Reshaping an antibody against a bacterial metal-binding protein

The target is a metal-binding protein from Streptosporangiaceae, and the sequence used here may be just one domain of it. The modelled binding site spans parts of its helices, the loops beside them and the neighbouring strand residues.

Target sequence: MSVVTTYAVEGMTCGGCANRVRSALTTGIPGVDVIEVDPKAGRVQLSSAAPVSEEAVQAAVEKSGYRFAGILS

The binder is an antibody Fv, numbered sequentially along each chain.

Starting design: VH: EVQLVESGGGLVKPGGSLRLSCAASGFTFSSYTMHWVRQAPGKGLEWVSSIRWNGRYTYYADSVKGRFTISRDNSGNSLFLQMNSLRVEDTAVYYCARPMPYGGYTYGDGGLDNWGQGTLVTVSS VL: QSVLTQTPSASGTPGQRVTISCSGSRSNIGDDDVYWFQQFPGAAPQLLIYRDNNRPSGVPARFSGSKSDTSASLAISGLRSEDEAHYYCAAIDLSRDAYVFGGGTKVTVL

On the target, one stretch of the site runs from Glu10 to Ser23 and includes Cys14, Asn19 and Arg20. The other runs from Gln58 to Arg67 and includes Glu62, Lys63 and Tyr66. All structures and binding outcomes here come from computation, not measurement. Each variant is made from the best design so far, called the parent, and compared with it.

What happens when heavy-chain tyrosine 59 changes to methionine, light-chain tyrosine 35 to lysine and light-chain arginine 51 to isoleucine? Computed binding goes up. The contacts do not readily explain why. Met59 gives up the tyrosine's hydrogen bond to the backbone of target Lys63, and Lys35 replaces a hydrogen bond to target Arg20 with a nearby like charge. Ile51 rests against target Cys14, as the arginine did. Elsewhere, heavy-chain Tyr57 gains contact with target Ala59, while light-chain Asp32 loses its packing against Arg20. No single change can take the credit, and all three carry forward.

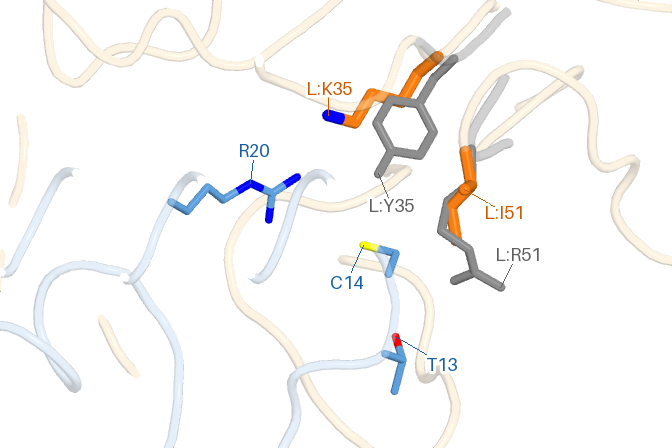
Light-chain arginine 51 to isoleucine and tyrosine 35 to lysine, with old side chains in gray, new ones in orange, and target Thr13, Cys14 and Arg20 in blue. Each close-up shows one of several predicted models, with close polar atoms joined by dashes; the text follows the consensus of the predictions, so the two can differ.

How does the design fare with heavy-chain arginine 52 to aspartate, heavy-chain asparagine 54 to histidine and light-chain aspartate 31 to tyrosine? Predicted binding is sharply reduced. In the parent, Arg52 hydrogen-bonds to the backbone of target Glu62, Lys63 and Ser64, Asn54 grazes Glu62, and Asp31 bonds through its own backbone to target Asn19. The variant cannot be placed reliably on the target, so its contacts are unknown.

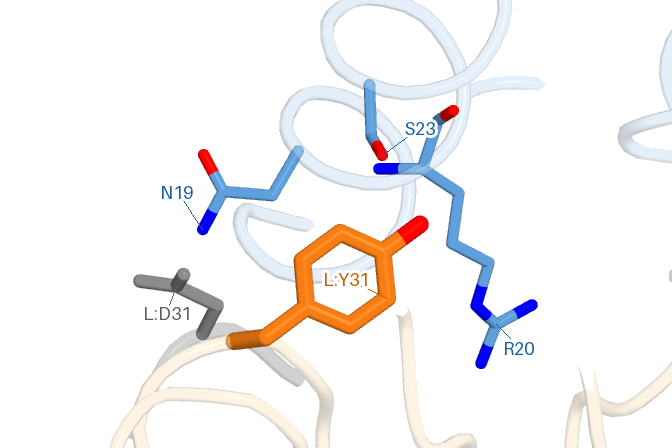
Light-chain aspartate 31 to tyrosine, overlaid on the parent's pose near target Asn19, Arg20 and Ser23.

What about heavy-chain arginine 52 to asparagine alone? This variant is expected to be a weaker binder. Arginine lies against target Gly65 and reaches the backbone at the end of a helix, where exposed carbonyl groups typically welcome a positive hydrogen-bond donor. Asparagine only brushes target Glu62 and is probably too short for the job. New salt bridges, from heavy-chain Arg56 to target Glu62 and from heavy-chain Asp109 to target Arg20, do not make up the difference.

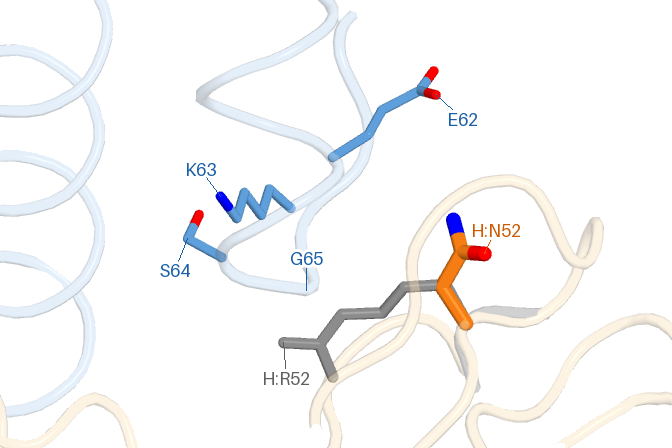
Heavy-chain arginine 52 to asparagine, beside target Glu62, Lys63, Ser64 and Gly65.

What follows from heavy-chain tyrosine 107 to valine, heavy-chain aspartate 109 to tyrosine and light-chain aspartate 32 to serine? Computed binding goes down steeply, and no dependable complex emerges. Tyr107 and Asp109 touch the target only lightly in this parent, while Asp32 forms a salt bridge with target Arg20. Both aspartates lie near that arginine, so losing their charge may contribute.

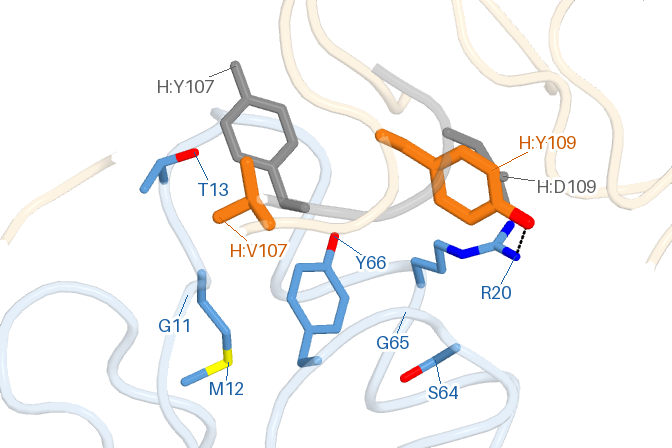
Heavy-chain tyrosine 107 to valine and aspartate 109 to tyrosine, with target residues including Gly11, Arg20, Gly65 and Tyr66.

What if heavy-chain serine 31 changes to lysine, arginine 52 to asparagine and tryptophan 53 to serine? The predicted effect is strongly negative, and the variant's placement is uncertain. Ser31 has no stable target contact in the parent, but Trp53 lies across target Glu62, Gly65 and Tyr66. The change at position 52 is unfavorable by itself, and removing the broad ring next door plausibly adds to the loss.

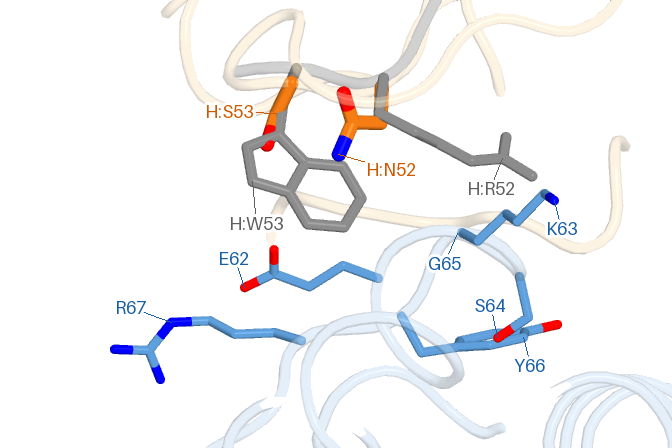
Heavy-chain arginine 52 to asparagine and tryptophan 53 to serine, along target Glu62 through Arg67.

How does light-chain leucine 94 to glutamine play out? It is predicted to impair binding. In the third light-chain binding loop, leucine nestles against target Asn19, Arg20 and Ser23, whereas glutamine keeps only Arg20. A nonpolar side chain seems to fit this helix surface better. Some contacts appear elsewhere, but hydrogen bonds from light-chain Asp31 to target Asn19 and from heavy-chain Arg52 to target Ser64 disappear.

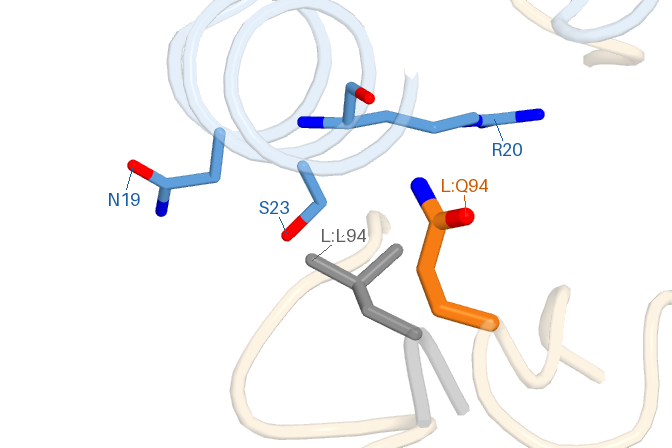
Light-chain leucine 94 to glutamine, next to target Asn19, Arg20 and Ser23.

What does heavy-chain tyrosine 107 to arginine do? Predicted binding is reduced. The tyrosine, in the third heavy-chain binding loop, skims target Gly11, Gly65 and Tyr66. Arginine makes only glancing contact with target Arg67, where another positive charge may be unwelcome.

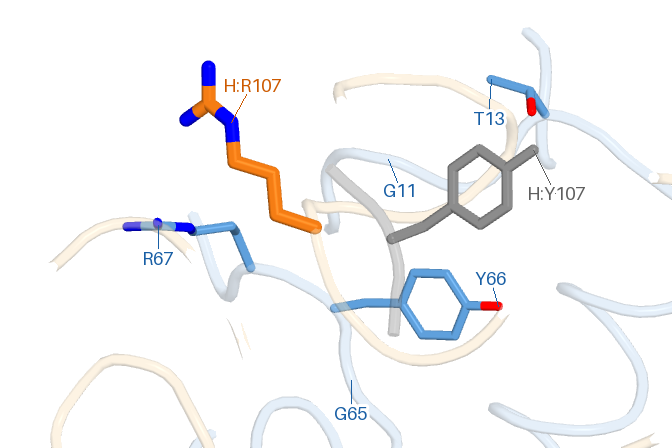
Heavy-chain tyrosine 107 to arginine, with target Gly11, Thr13, Gly65, Tyr66 and Arg67.

And heavy-chain glycine 110 to glutamine, in the same loop? Predicted binding is improved. Glycine just reaches target Arg20, while glutamine also brushes Cys14, Cys17 and Tyr66, perhaps filling spare room. That explanation is tentative, because these contacts are faint and others are lost: the backbone hydrogen bond between heavy-chain Gly108 and target Gly65, and the packing of light-chain Asp33 and Ile51 against target Cys14. This variant becomes the parent.

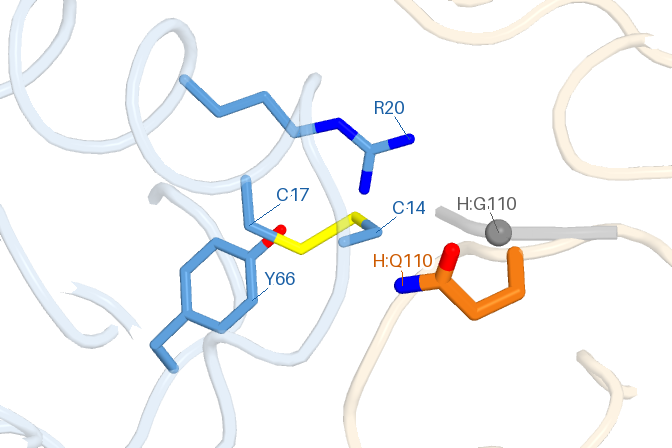
Heavy-chain glycine 110 to glutamine, among target Cys14, Cys17, Arg20 and Tyr66.

What comes of heavy-chain aspartate 109 to serine? Computed binding goes down. In the new parent, the backbone of Asp109 hydrogen-bonds to target Arg20, but serine holds no lasting contact. Since serine has the same backbone, the aspartate side chain may help position the loop or attract the arginine. A salt bridge gained between light-chain Asp97 and target Lys63 does not compensate.

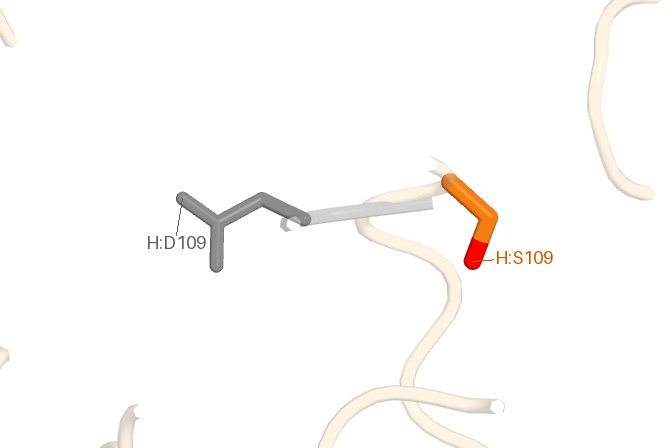
Heavy-chain aspartate 109 to serine, with the parent overlaid on the variant's pose and no target residue near enough to draw.

What is the result of heavy-chain tryptophan 53 to glutamine, tyrosine 105 to alanine and tyrosine 107 to arginine? The variant is expected to be a much weaker binder, and it has no trustworthy modelled arrangement. In the parent, Trp53 covers target Glu62, Gly65 and Tyr66, Tyr105 covers Glu10, Gly11 and Thr13, and Tyr107 spans both stretches of the site. Removing these rings together probably strips away much of the contact surface.

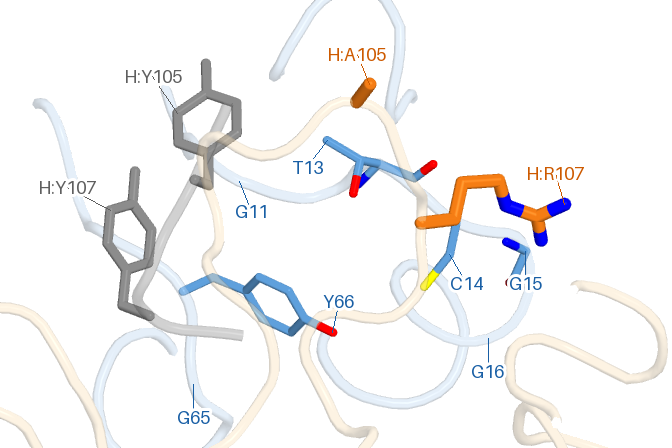
Heavy-chain tyrosine 107 to arginine and tyrosine 105 to alanine, overlaid on the parent's pose with target residues including Gly11, Thr13 and Tyr66.

How about heavy-chain tyrosine 105 to threonine? The predicted effect is positive. Threonine keeps the contact with target Gly11 while letting go of Glu10 and Thr13, and heavy-chain Tyr107 also leaves Glu10. Meanwhile, heavy-chain Gly108 regains its backbone hydrogen bond with target Gly65, which suggests that the compact, branched side chain lets the loop settle more favorably. Thr105 carries forward.

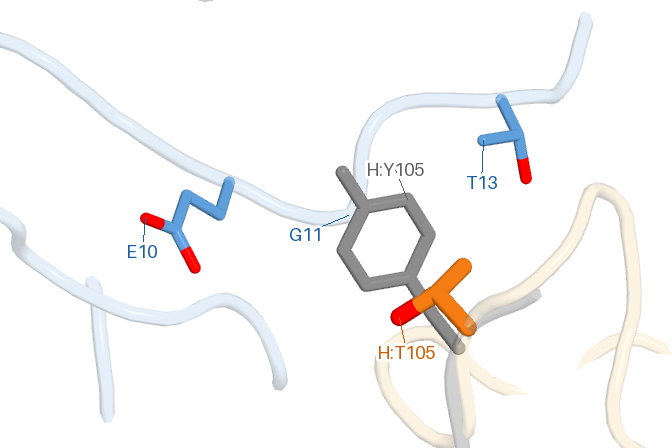
Heavy-chain tyrosine 105 to threonine, beside target Glu10, Gly11 and Thr13.

What happens with heavy-chain tyrosine 107 to asparagine? This change is predicted to impair binding. Tyrosine lies against target Gly11, Tyr66 and Arg67. Asparagine meets Gly65 and Tyr66 and hydrogen-bonds to Arg67, but no longer reaches Gly11. The ring's breadth appears to be worth more than the added polar bond.

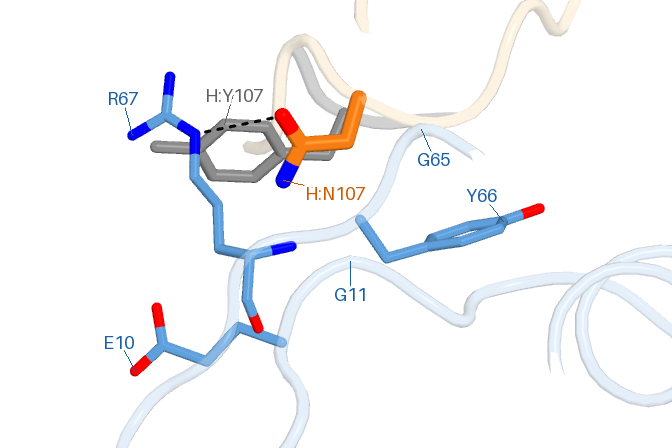
Heavy-chain tyrosine 107 to asparagine, with target Glu10, Gly11, Gly65, Tyr66 and Arg67.

Where does heavy-chain arginine 52 to serine lead? Computed binding goes down. The hydrogen bonds to the backbone of target Glu62 and Lys63 vanish along with the Gly65 contact, and serine finds no consistent partner. As with asparagine, a short polar side chain seems unable to replace arginine's reach and charge.

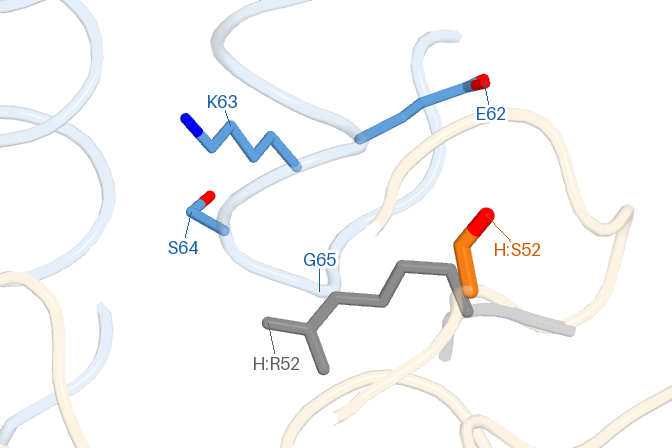
Heavy-chain arginine 52 to serine, near target Glu62, Lys63, Ser64 and Gly65.

What does heavy-chain threonine 105 to alanine bring? Predicted binding is greatly reduced. Threonine sits against target Gly11, whereas alanine only grazes Gly11 and Thr13. So modest a shift does not fully explain the size of the drop. Smaller is evidently not always better here, and threonine's branch or hydroxyl may help shape the loop.

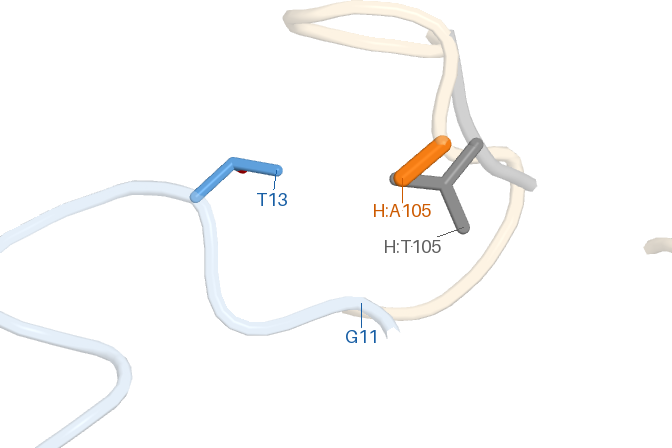
Heavy-chain threonine 105 to alanine, next to target Gly11 and Thr13.

How does heavy-chain aspartate 109 to asparagine fare? The predicted effect is large and negative. The backbone hydrogen bond to target Arg20 fades to a light touch, and heavy-chain Tyr107 loses target Gly11, although light-chain Asp33 and Ile51 return to target Cys14. Asparagine is close to aspartate in shape but neutral, so this result and the serine variant both point toward a role for the negative charge.

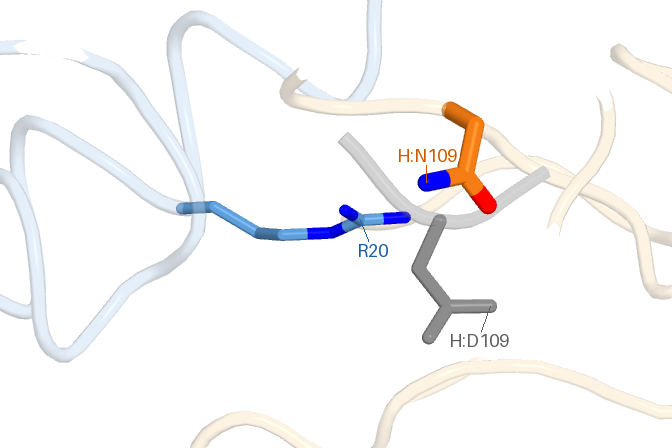
Heavy-chain aspartate 109 to asparagine, with target Arg20.

What about light-chain aspartate 33 to serine? Predicted binding is essentially unchanged. Aspartate hydrogen-bonds to the backbone of target Gly16, while serine merely skims Arg20. That bond apparently adds little on balance, and the parent keeps Asp33.

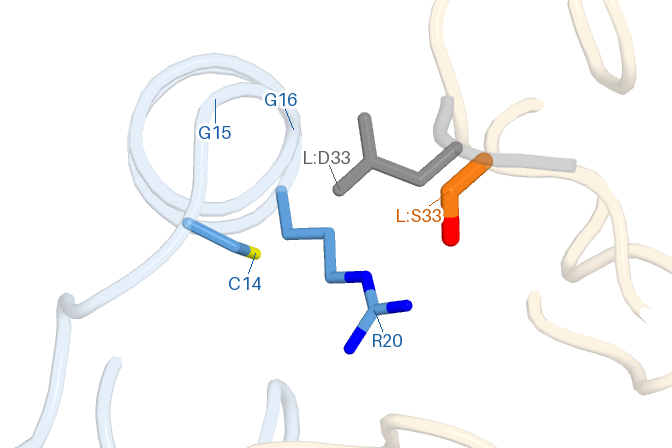
Light-chain aspartate 33 to serine, near target Cys14, Gly15, Gly16 and Arg20.

What follows from heavy-chain tyrosine 57 to leucine, heavy-chain tyrosine 102 to isoleucine and light-chain aspartate 31 to proline? Computed binding goes down a long way. Leu57 keeps target Glu62 and Lys63 but loses Ala59, and Ile102 scarcely reaches target Thr13, where the tyrosine rested. Pro31 loses the backbone hydrogen bond to target Asn19, possibly because proline lacks an amide hydrogen and constrains the loop. Neighbouring contacts loosen too, and each change's share cannot be separated.

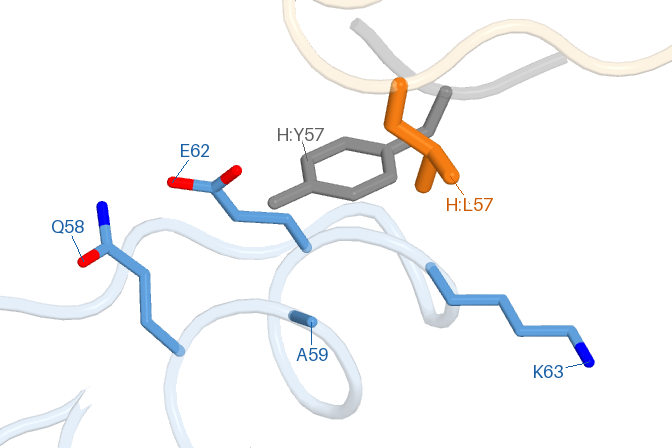
Heavy-chain tyrosine 57 to leucine, beside target Gln58, Ala59, Glu62 and Lys63.

What if heavy-chain aspartate 109 changes to tyrosine, light-chain isoleucine 51 to leucine and light-chain isoleucine 92 to tyrosine? This variant is expected to be a far weaker binder. Leu51 sits more firmly against target Cys14, and Tyr92 meets target Arg20 as isoleucine did, but Tyr109 loses the hydrogen bond to Arg20 and makes no stable contact. The other variants at position 109 make the missing aspartate a likely contributor, though this combination does not isolate it.

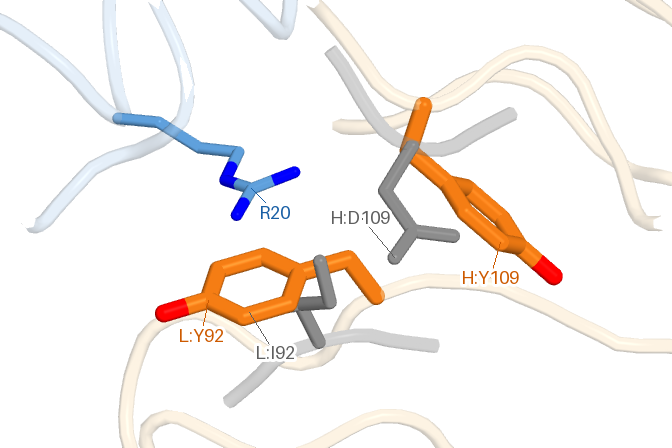
Light-chain isoleucine 92 to tyrosine and heavy-chain aspartate 109 to tyrosine, with target Arg20.

The best design overall carries heavy-chain Met59, Thr105 and Gln110 with light-chain Lys35 and Ile51. Its predicted binding is greatly improved over the start, and its interface is modelled with confidence.

Final design: VH: EVQLVESGGGLVKPGGSLRLSCAASGFTFSSYTMHWVRQAPGKGLEWVSSIRWNGRYTMYADSVKGRFTISRDNSGNSLFLQMNSLRVEDTAVYYCARPMPYGGTTYGDQGLDNWGQGTLVTVSS VL: QSVLTQTPSASGTPGQRVTISCSGSRSNIGDDDVKWFQQFPGAAPQLLIYIDNNRPSGVPARFSGSKSDTSASLAISGLRSEDEAHYYCAAIDLSRDAYVFGGGTKVTVL

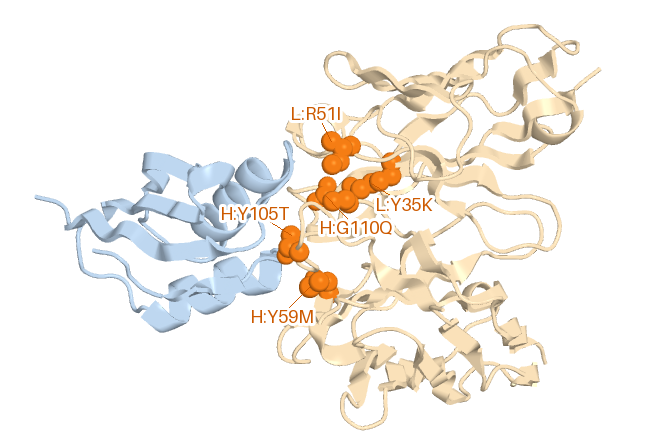
The final complex, with the target in pale blue, the binder in pale orange and the side chains that differ from the start as orange spheres.

Around target Glu62 to Arg67, the predictions favor a long, positive hydrogen-bond donor surrounded by aromatic rings. Heavy-chain Arg52 and Tyr107 are each supported by single changes, while the case for heavy-chain Trp53 and Tyr57 rests on contacts and combined changes. Near target Gly11, they favor threonine at heavy-chain position 105 over both tyrosine and alanine, and near target Cys14, glutamine over glycine at heavy-chain position 110.

Around target Arg20, the predictions favor an acidic residue at heavy-chain position 109 and a nonpolar one at light-chain position 94. Light-chain Asp32 and Ile92 add a salt bridge and packing in the model, and light-chain Asp31 holds target Asn19, though none is tested alone. The changes to avoid, by these predictions, are shortening heavy-chain Arg52, neutralizing heavy-chain Asp109, making light-chain Leu94 polar, trimming heavy-chain Thr105 to alanine and removing the ring of heavy-chain Tyr107.